# Tuning a nanobody against an E. coli dGTPase

The target was this sequence from Escherichia coli deoxyguanosinetriphosphate triphosphohydrolase: MFSHPDVEQLELQGYRVISGLLEIYRPLLSLSLSDFTELVEKERVKRFPIESRLFHKLSTRHRLAYVEAVSKLPSDSPEFPLWEYYYRCRLLQDYISGMTDLYAWDEYRRLMAVEQ

The starting binder was a 125-residue nanobody: DVQLVESGGGLVQPGGSLRLSCAASGRTFSYLKMGWFRQAPGKAREFVVAIDPVGDTPDAVSLEGRFTISRDNAKNTVYLQINSLRPEDTAVYYCASLRLFANGRSATESDVRYWGQGTLVTVSS

Computed backbone of the complex, before any changes:
């Protein structure tokens, strides 16, 4: 039932890395609907250089899933911004959760080094 | 930036058919909502039909089912099949890319990100 201390340490480090990745990618969640969808359409927007660099990290498969979901939403619905934001959150969550522990660890380290 | 180039316009008899093509540049084509607009002489440019980035279209086709949009993301190309042509369909037809959240049933020019140059379709009576 009890885990070995080294295993518990690795699990805690993995949890911190995933949480750290979510915080690093938060700028994509902070963009307005119009600005984020412009970024999706153009892949780079000079006004948002950090967000563009983060967006480039997302895989093509995850980006296409977001685009498919949002393009089918009724755009005249008052709930459209809520559903777009839900799918935007799903995009990040699915990308980060699809990483292996070693990949996530390496990516977190690279992103922290670039930002410093 | 995306560049759009239409082709396939021409002179057609009433009741005939045409297939317009729109070649797109760039690597973002598969993320773009695409559409067609048209402008008859002396009239405002009007929305015809749109297609989602992954190829789904609304069941309702524009103009009594006579206009059908399709896309081939591998070739970066959008098509407009125009059947049962009437003289009132005479217009310059424009390919356009739309904002992702544009309404695919009722888009306006304010929803357009990039315009093509247009291709003329003339239906002689």
């Amino acid at each position: 039932m009890f885990s070995h201390p080294d295993v518990e340490q690795l699990e805690l480090q993995g949890y911190r890395v995933i949480s750290g990745l979510l915080e690093i990618y938060r700028p994509l969640l902070s963009l307005s609907l119009s600005d984020f969808t412009e970024l999706v359409e153009k892949e780079r927007v000079k006004r948002f250089p950090i967000e563009s660099r983060l967006f480039h990290k997302l895989s093509t498969r995850h980006r296409l899933a977001y685009v498919e979901a949002v393009s089918k939403l009724p755009s005249d619905s008052p709930e459209f911004p809520l559903w777009e934001y839900y799918y935007r959150c799903r995009l990040l969550q699915d990308y980060i959760s699809g990483m292996t522990d070693l990949y996530a660890w390496d990516e977190y380290r690279r992103l922290m080094a670039v930002e410093q | 930036d995306v560049q759009l180039v239409e082709s396939g316009g021409g002179l057609v008899q009433p009741g005939g058919s045409l297939r317009l093509s729109c070649a797109a540049s760039g690597r973002t084509f598969s993320y773009l909502k695409m559409g067609w607009f048209r402008q008859a002489p002396g009239k405002a440019r009007e929305f015809v039909v749109a297609i989602d980035p992954v190829g789904d279209t609304p069941d309702a086709v524009s103009l009594e089912g006579r206009f059908t949009i399709s896309r081939d993301n591998a070739k970066n190309t959008v098509y407009l099949q125009i059947n049962s042509l009437r003289p009132e369909d005479t217009a310059v037809y424009y390919c356009a890319s739309l904002r992702l959240f544009a309404n695919g049933r009722s888009a306006t020019e304010s929803d357009v990100r990039y315009w093509g140059q247009g291709t003329l379709v003339t239906v002689s009576s």

Every structure and outcome here came from computational prediction, and nothing was measured in an assay. Residues are numbered sequentially along each chain, without an antibody scheme.

The site was mostly helical. On one side lay the target's charged E38, E41, K42 and E43, met by the binder's T28, L32, L100 and R113. On the other, target L64, V67, E68 and S71 faced binder Y31 in CDR1 and residues 52–54 in CDR2. The binder's CDR3 also reached target F80 and the loop at S75. Each round mutated the baseline, meaning the best design so far, and was compared with it.

Round 1. Y31G+Y114G was predicted to be strongly deleterious. Binder Y31 had rested against target R63, L64 and V67, while Y114 in CDR3 only grazed K42. The variant could not be placed reliably on the target. Glycine has no side chain to cover a greasy patch and also loosens the backbone, so either effect may have contributed. The starting design remained the baseline.

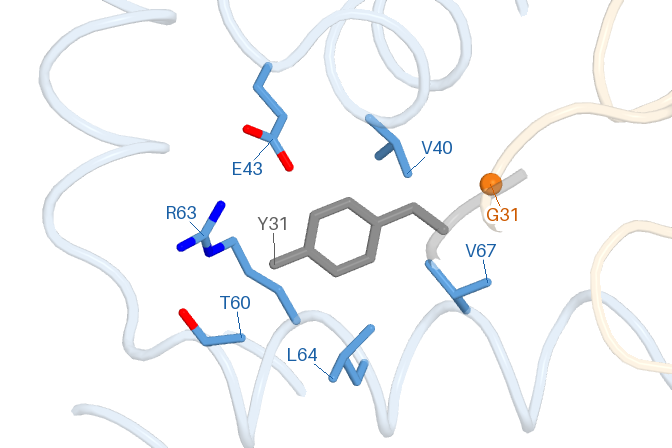
Y31G is shown near target R63, L64 and V67, with the old side chain gray, the new one orange and target residues blue. Dashes in these pictures mark polar contacts in a single prediction; only those that persist from model to model count as bonds in the text.

Round 2. R113Y+Y114H was also predicted to be strongly deleterious, and was dropped. The binder's R113 had lain against target E38 and formed a salt bridge with E41. Tyrosine removed a positive charge beside those acids, but with no dependable pose, its effect could not be separated from the histidine's.

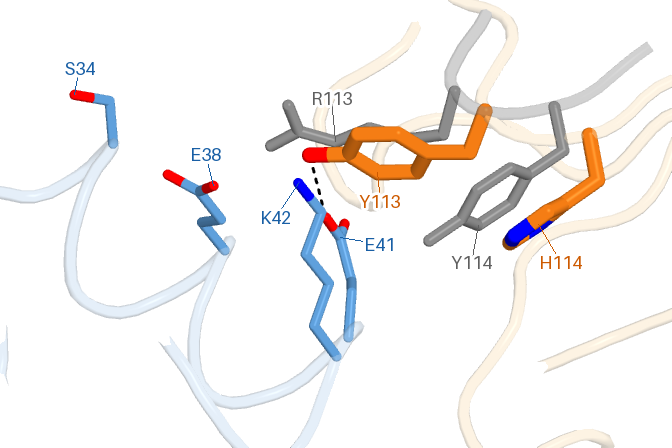
R113Y and Y114H are shown with target E38, E41 and K42.

Round 3. For L32K+R113E, the prediction was deleterious. Binder L32 had packed against target E41, where a lysine might in principle have found a charge partner. Glutamate at 113, however, put an acid where E38 and E41 could repel it. No trustworthy pose emerged to check either idea, and the baseline stood.

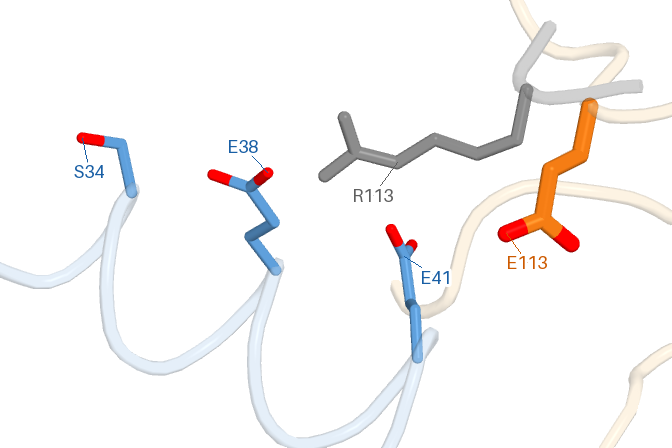
R113E is shown beside target S34, E38 and E41.

Round 4. S30E+Y31F+N103P was predicted to be beneficial and became the baseline. In CDR1, the longer E30 settled against target L64, which serine had only brushed. F31 kept tyrosine's contacts with R63, L64 and V67, suggesting that the hydroxyl was dispensable. In CDR3, P103 gave up a backbone hydrogen bond to S75, and elsewhere T28 left target E43. Better coverage of L64 may have helped, but the mutations were not tested apart.

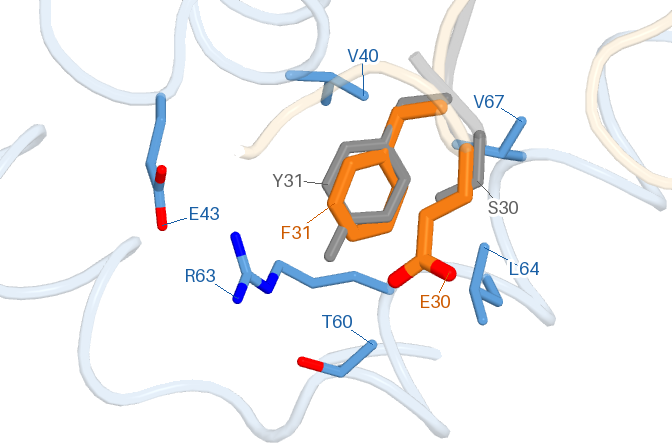
Y31F and S30E are shown with target R63, L64 and V67.

Round 5. R113W+Y114F was predicted to be deleterious and was set aside. Binder W113 spread across target E38, E41 and K42 and hydrogen-bonded to E41, while F114 packed on K42. The added contact came at the cost of the salt bridge to E41. Large neutral rings may have been a poor match for such a charged surface.

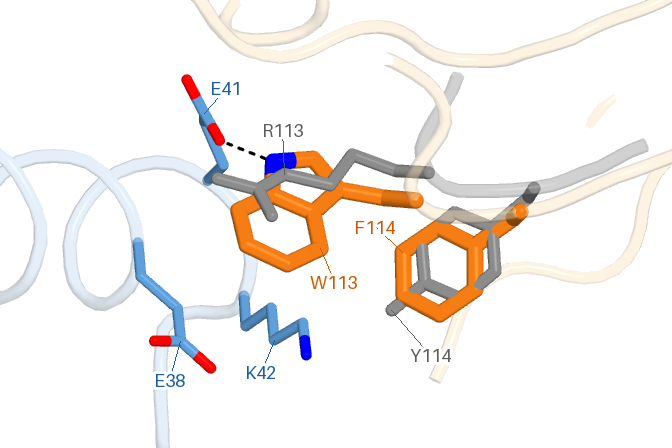
R113W and Y114F are shown against target E38, E41 and K42.

Round 6. L100F+Y114V drew a strongly deleterious prediction, leaving the baseline unchanged. Binder L100 in CDR3 had touched target V70 and hydrogen-bonded through its backbone to E41. A rigid phenyl ring may not have fitted there, although the pose was too uncertain to tell, and Y114 had lost its ring at the same time.

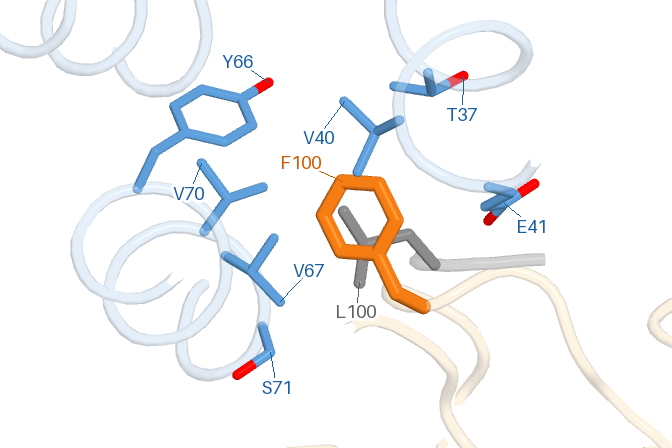
L100F is shown among target T37, E41, V67 and V70.

Round 7. D52N+P103I was predicted to be beneficial, and both mutations were carried forward. Binder N52 kept aspartate's packing on target S71 and added a hydrogen bond to its backbone. An amide can donate such a bond, whereas a charged aspartate cannot, which offered a plausible explanation. I103 only skimmed S75 and D76. Elsewhere, binder T28 regained E43 and L100 lost V70.

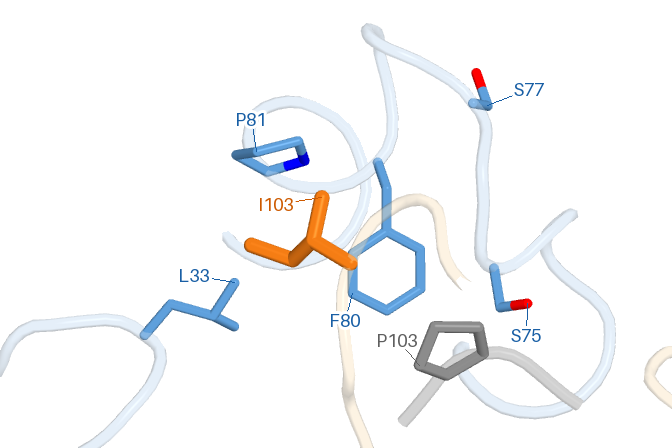
P103I is shown near target S75 and F80, with the earlier binder overlaid on the variant's pose.

Round 8. N52V+R105S was predicted to be deleterious. Binder V52 still leaned on target S71 but could not make the hydrogen bond. S105 in CDR3 lost arginine's faint contact with D76. New packing by P53 on S71 and F101 on L33 apparently did not compensate, and the baseline kept N52 and R105.

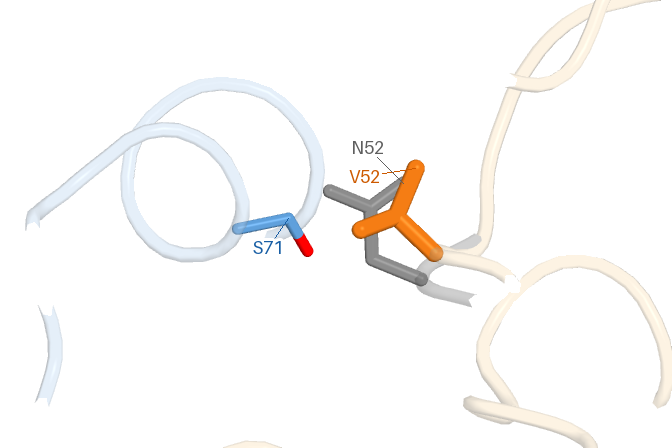
N52V is shown next to target S71.

Round 9. The prediction for I103P+T108S was beneficial, making it the new baseline. The restored proline hardly touched target S75, and binder position 108 had no stable target contact before or after. Nearby, however, binder F101 gained packing on L33 and G104 made a backbone hydrogen bond to S75. The mutations may therefore have worked indirectly, by shaping CDR3.

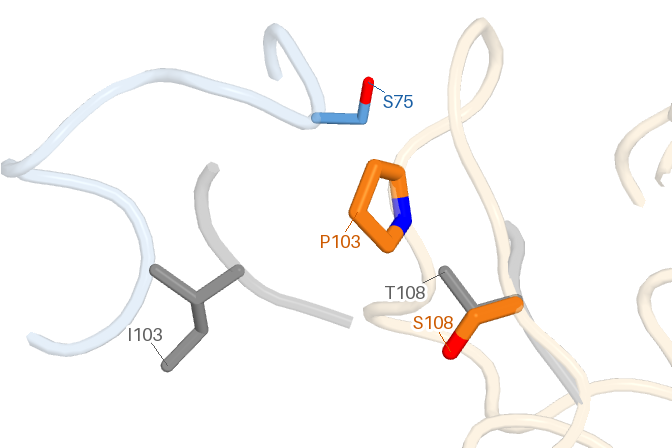
I103P and T108S are shown with target S75, the earlier binder overlaid on the variant's pose.

Round 10. L98V+R113G was predicted to be beneficial and was adopted. Binder R113 had by then bridged to both target E38 and E41, but also sat near the like-charged K42. Glycine gave up those contacts, while V98, like leucine, barely reached E41. Meanwhile binder R99 gained hydrogen bonds to T37 and the S34 backbone and packed on E38, although F101 left T37. Glycine may have made room for another arginine to serve this acidic patch, as the bulkier tyrosine, glutamate and tryptophan might not have. The share due to L98V remained unknown.

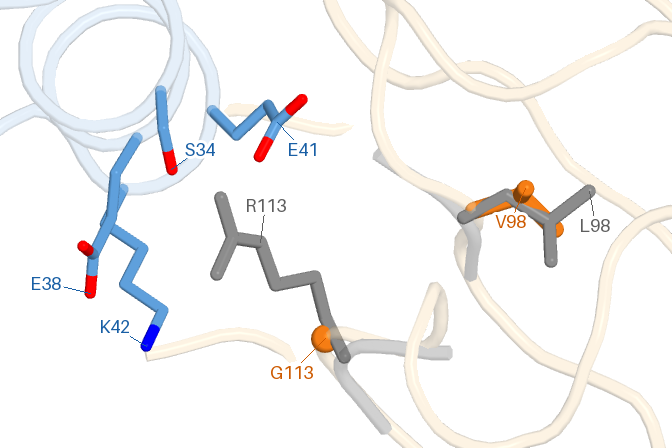
R113G and L98V are shown with target S34, E38, E41 and K42.

Round 11. N52S+R99K was predicted to be deleterious, so the baseline held. Binder S52 lost the hydrogen bond to target S71. R99 had hydrogen-bonded to S34 and T37, packed on E38 and E41, and formed a salt bridge with E41, but lysine only grazed E41. Neighboring L100 also lost its packing on V40 and E41. Lysine kept the charge but lacked arginine's broad group of hydrogen-bond donors, which probably mattered here.

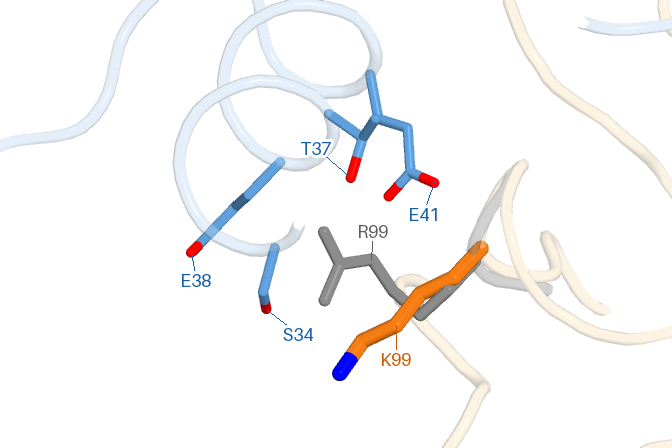
R99K is shown with target S34, T37, E38 and E41.

Round 12. L32I+R99K was predicted to be strongly deleterious and was discarded. Binder K99 again failed to reproduce arginine's network, and L100 again lost packing on target V40 and E41. The β-branched I32 also drew back from E41. Despite gains elsewhere, including a backbone hydrogen bond from binder A102 to S75, weakening several contacts around E41 together seemed costly.

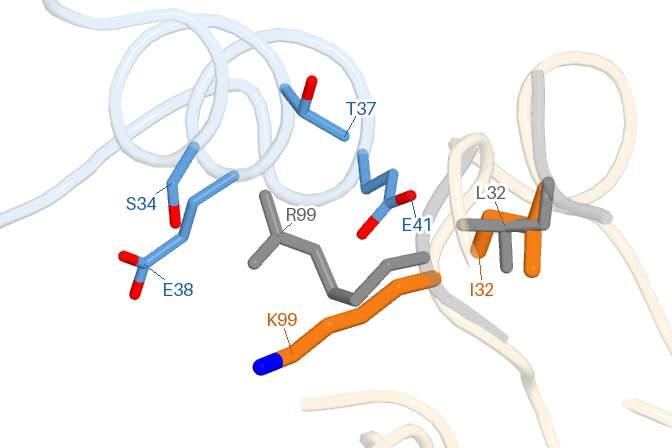
R99K and L32I are shown around target E38 and E41.

Round 13. R27M+F101Y came out as deleterious in the prediction and was not kept. Binder Y101 retained the packing on target L33, S34 and F80 and added a hydrogen bond to S34. In CDR1, though, M27 lost arginine's salt bridge with E43. Binder T28 and F31 picked up contacts with E43, while T28 let go of E41 and K42. The CDR1 losses may have outweighed the new bonds.

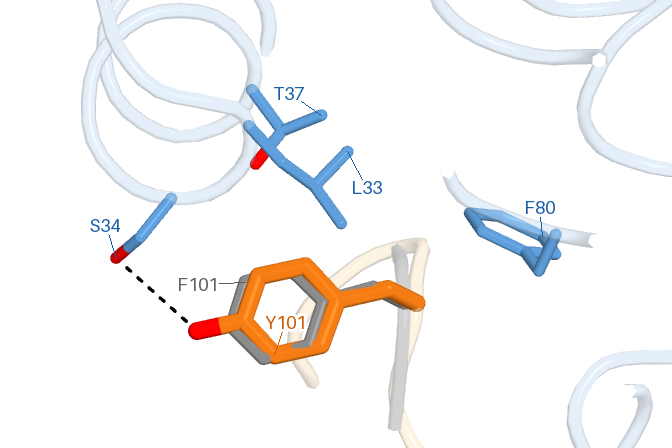
F101Y is shown among target L33, S34, T37 and F80.

Round 14. T28N+F31D+D59Q was predicted to be strongly deleterious, and the baseline stayed. Binder T28 had hydrogen-bonded to the backbone of target E41, F31 had covered R63, L64 and V67, and D59 in CDR2 had made no lasting contact. The variant had no reliable pose. A charge against L64 and V67 was a likely problem, and as in round 1, position 31 had lost its ring.

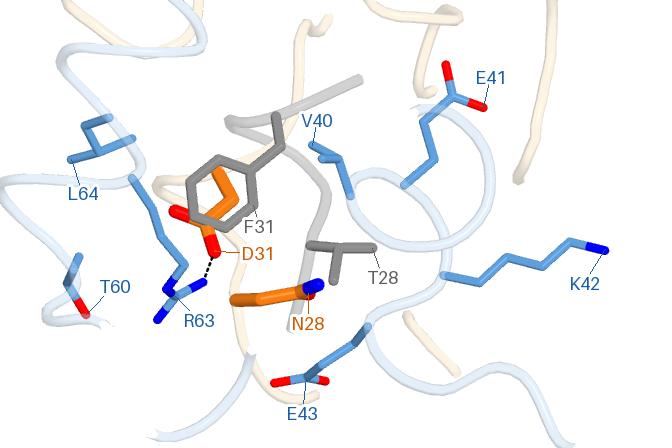
F31D and T28N are shown near target E41, K42, R63 and L64.

Round 15. For E30D+R99F, the predicted effect was strongly deleterious, and neither was retained. The shorter binder D30 barely reached target L64. F99 packed on T37, E38 and E41 but offered none of arginine's hydrogen bonds or charge. Binder T28 also lost E41 and K42. New packing by T28, L100 and F101 apparently could not replace the polar network.

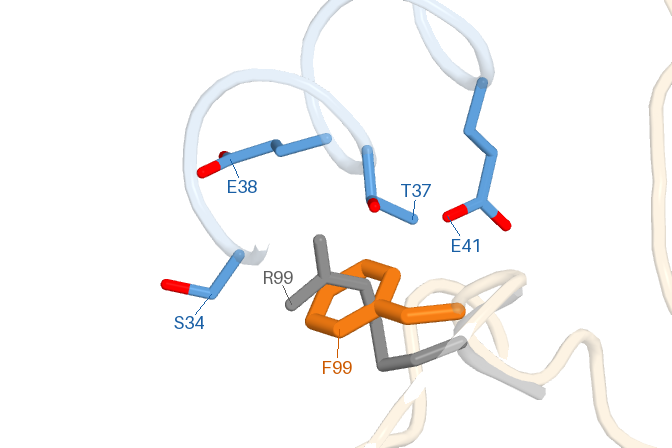
R99F is shown with target S34, T37, E38 and E41.

Round 16. F101L+Y114N was predicted to be deleterious and was left out. Binder L101 kept target L33, S34 and F80 and added T37, but N114 lost tyrosine's packing on K42. Binder R27 also lost its salt bridge with E43, T28 left K42, and L100 left V40. The contacts pointed more toward position 114, though neither mutation was tested alone.

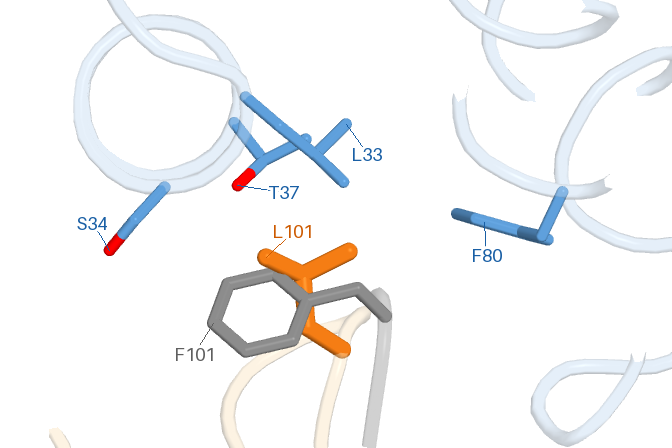
F101L is shown among target L33, S34, T37 and F80.

The best design came from round 10. It carried S30E+Y31F+D52N+L98V+N103P+T108S+R113G and was predicted to be far better than the start, with a confidently modelled interface.

Its sequence was: DVQLVESGGGLVQPGGSLRLSCAASGRTFEFLKMGWFRQAPGKAREFVVAINPVGDTPDAVSLEGRFTISRDNAKNTVYLQINSLRPEDTAVYYCASVRLFAPGRSASESDVGYWGQGTLVTVSS

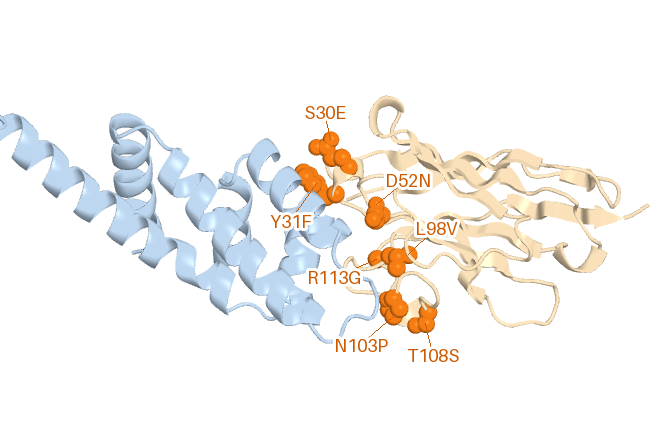
The whole final complex is shown with the target pale blue, the binder pale orange and side chains that differ from the start as orange spheres.

Every round combined mutations, so the lessons for single positions are inferences. The predictions favored a binder gathered around target E41. Arginine at binder position 99 bridged to it while hydrogen-bonding to S34 and T37, supported by T28, L32 and L100, with glycine at 113 apparently leaving room. The hydrophobic patches favored an aromatic ring at 31 over L64 and V67, glutamate's reach at 30, and phenylalanine at 101 against L33 and F80. Asparagine at 52 suited the S71 backbone. At the edges, arginines at 27 and 105 paired with E43 and D76, and Y114 rested on K42.

The predictions disfavored designs with lysine or phenylalanine at 99, glycine or aspartate at 31, a ring at 100, or a ring or acid at 113. Extra packing did not appear to make up for losing the polar contacts around E41.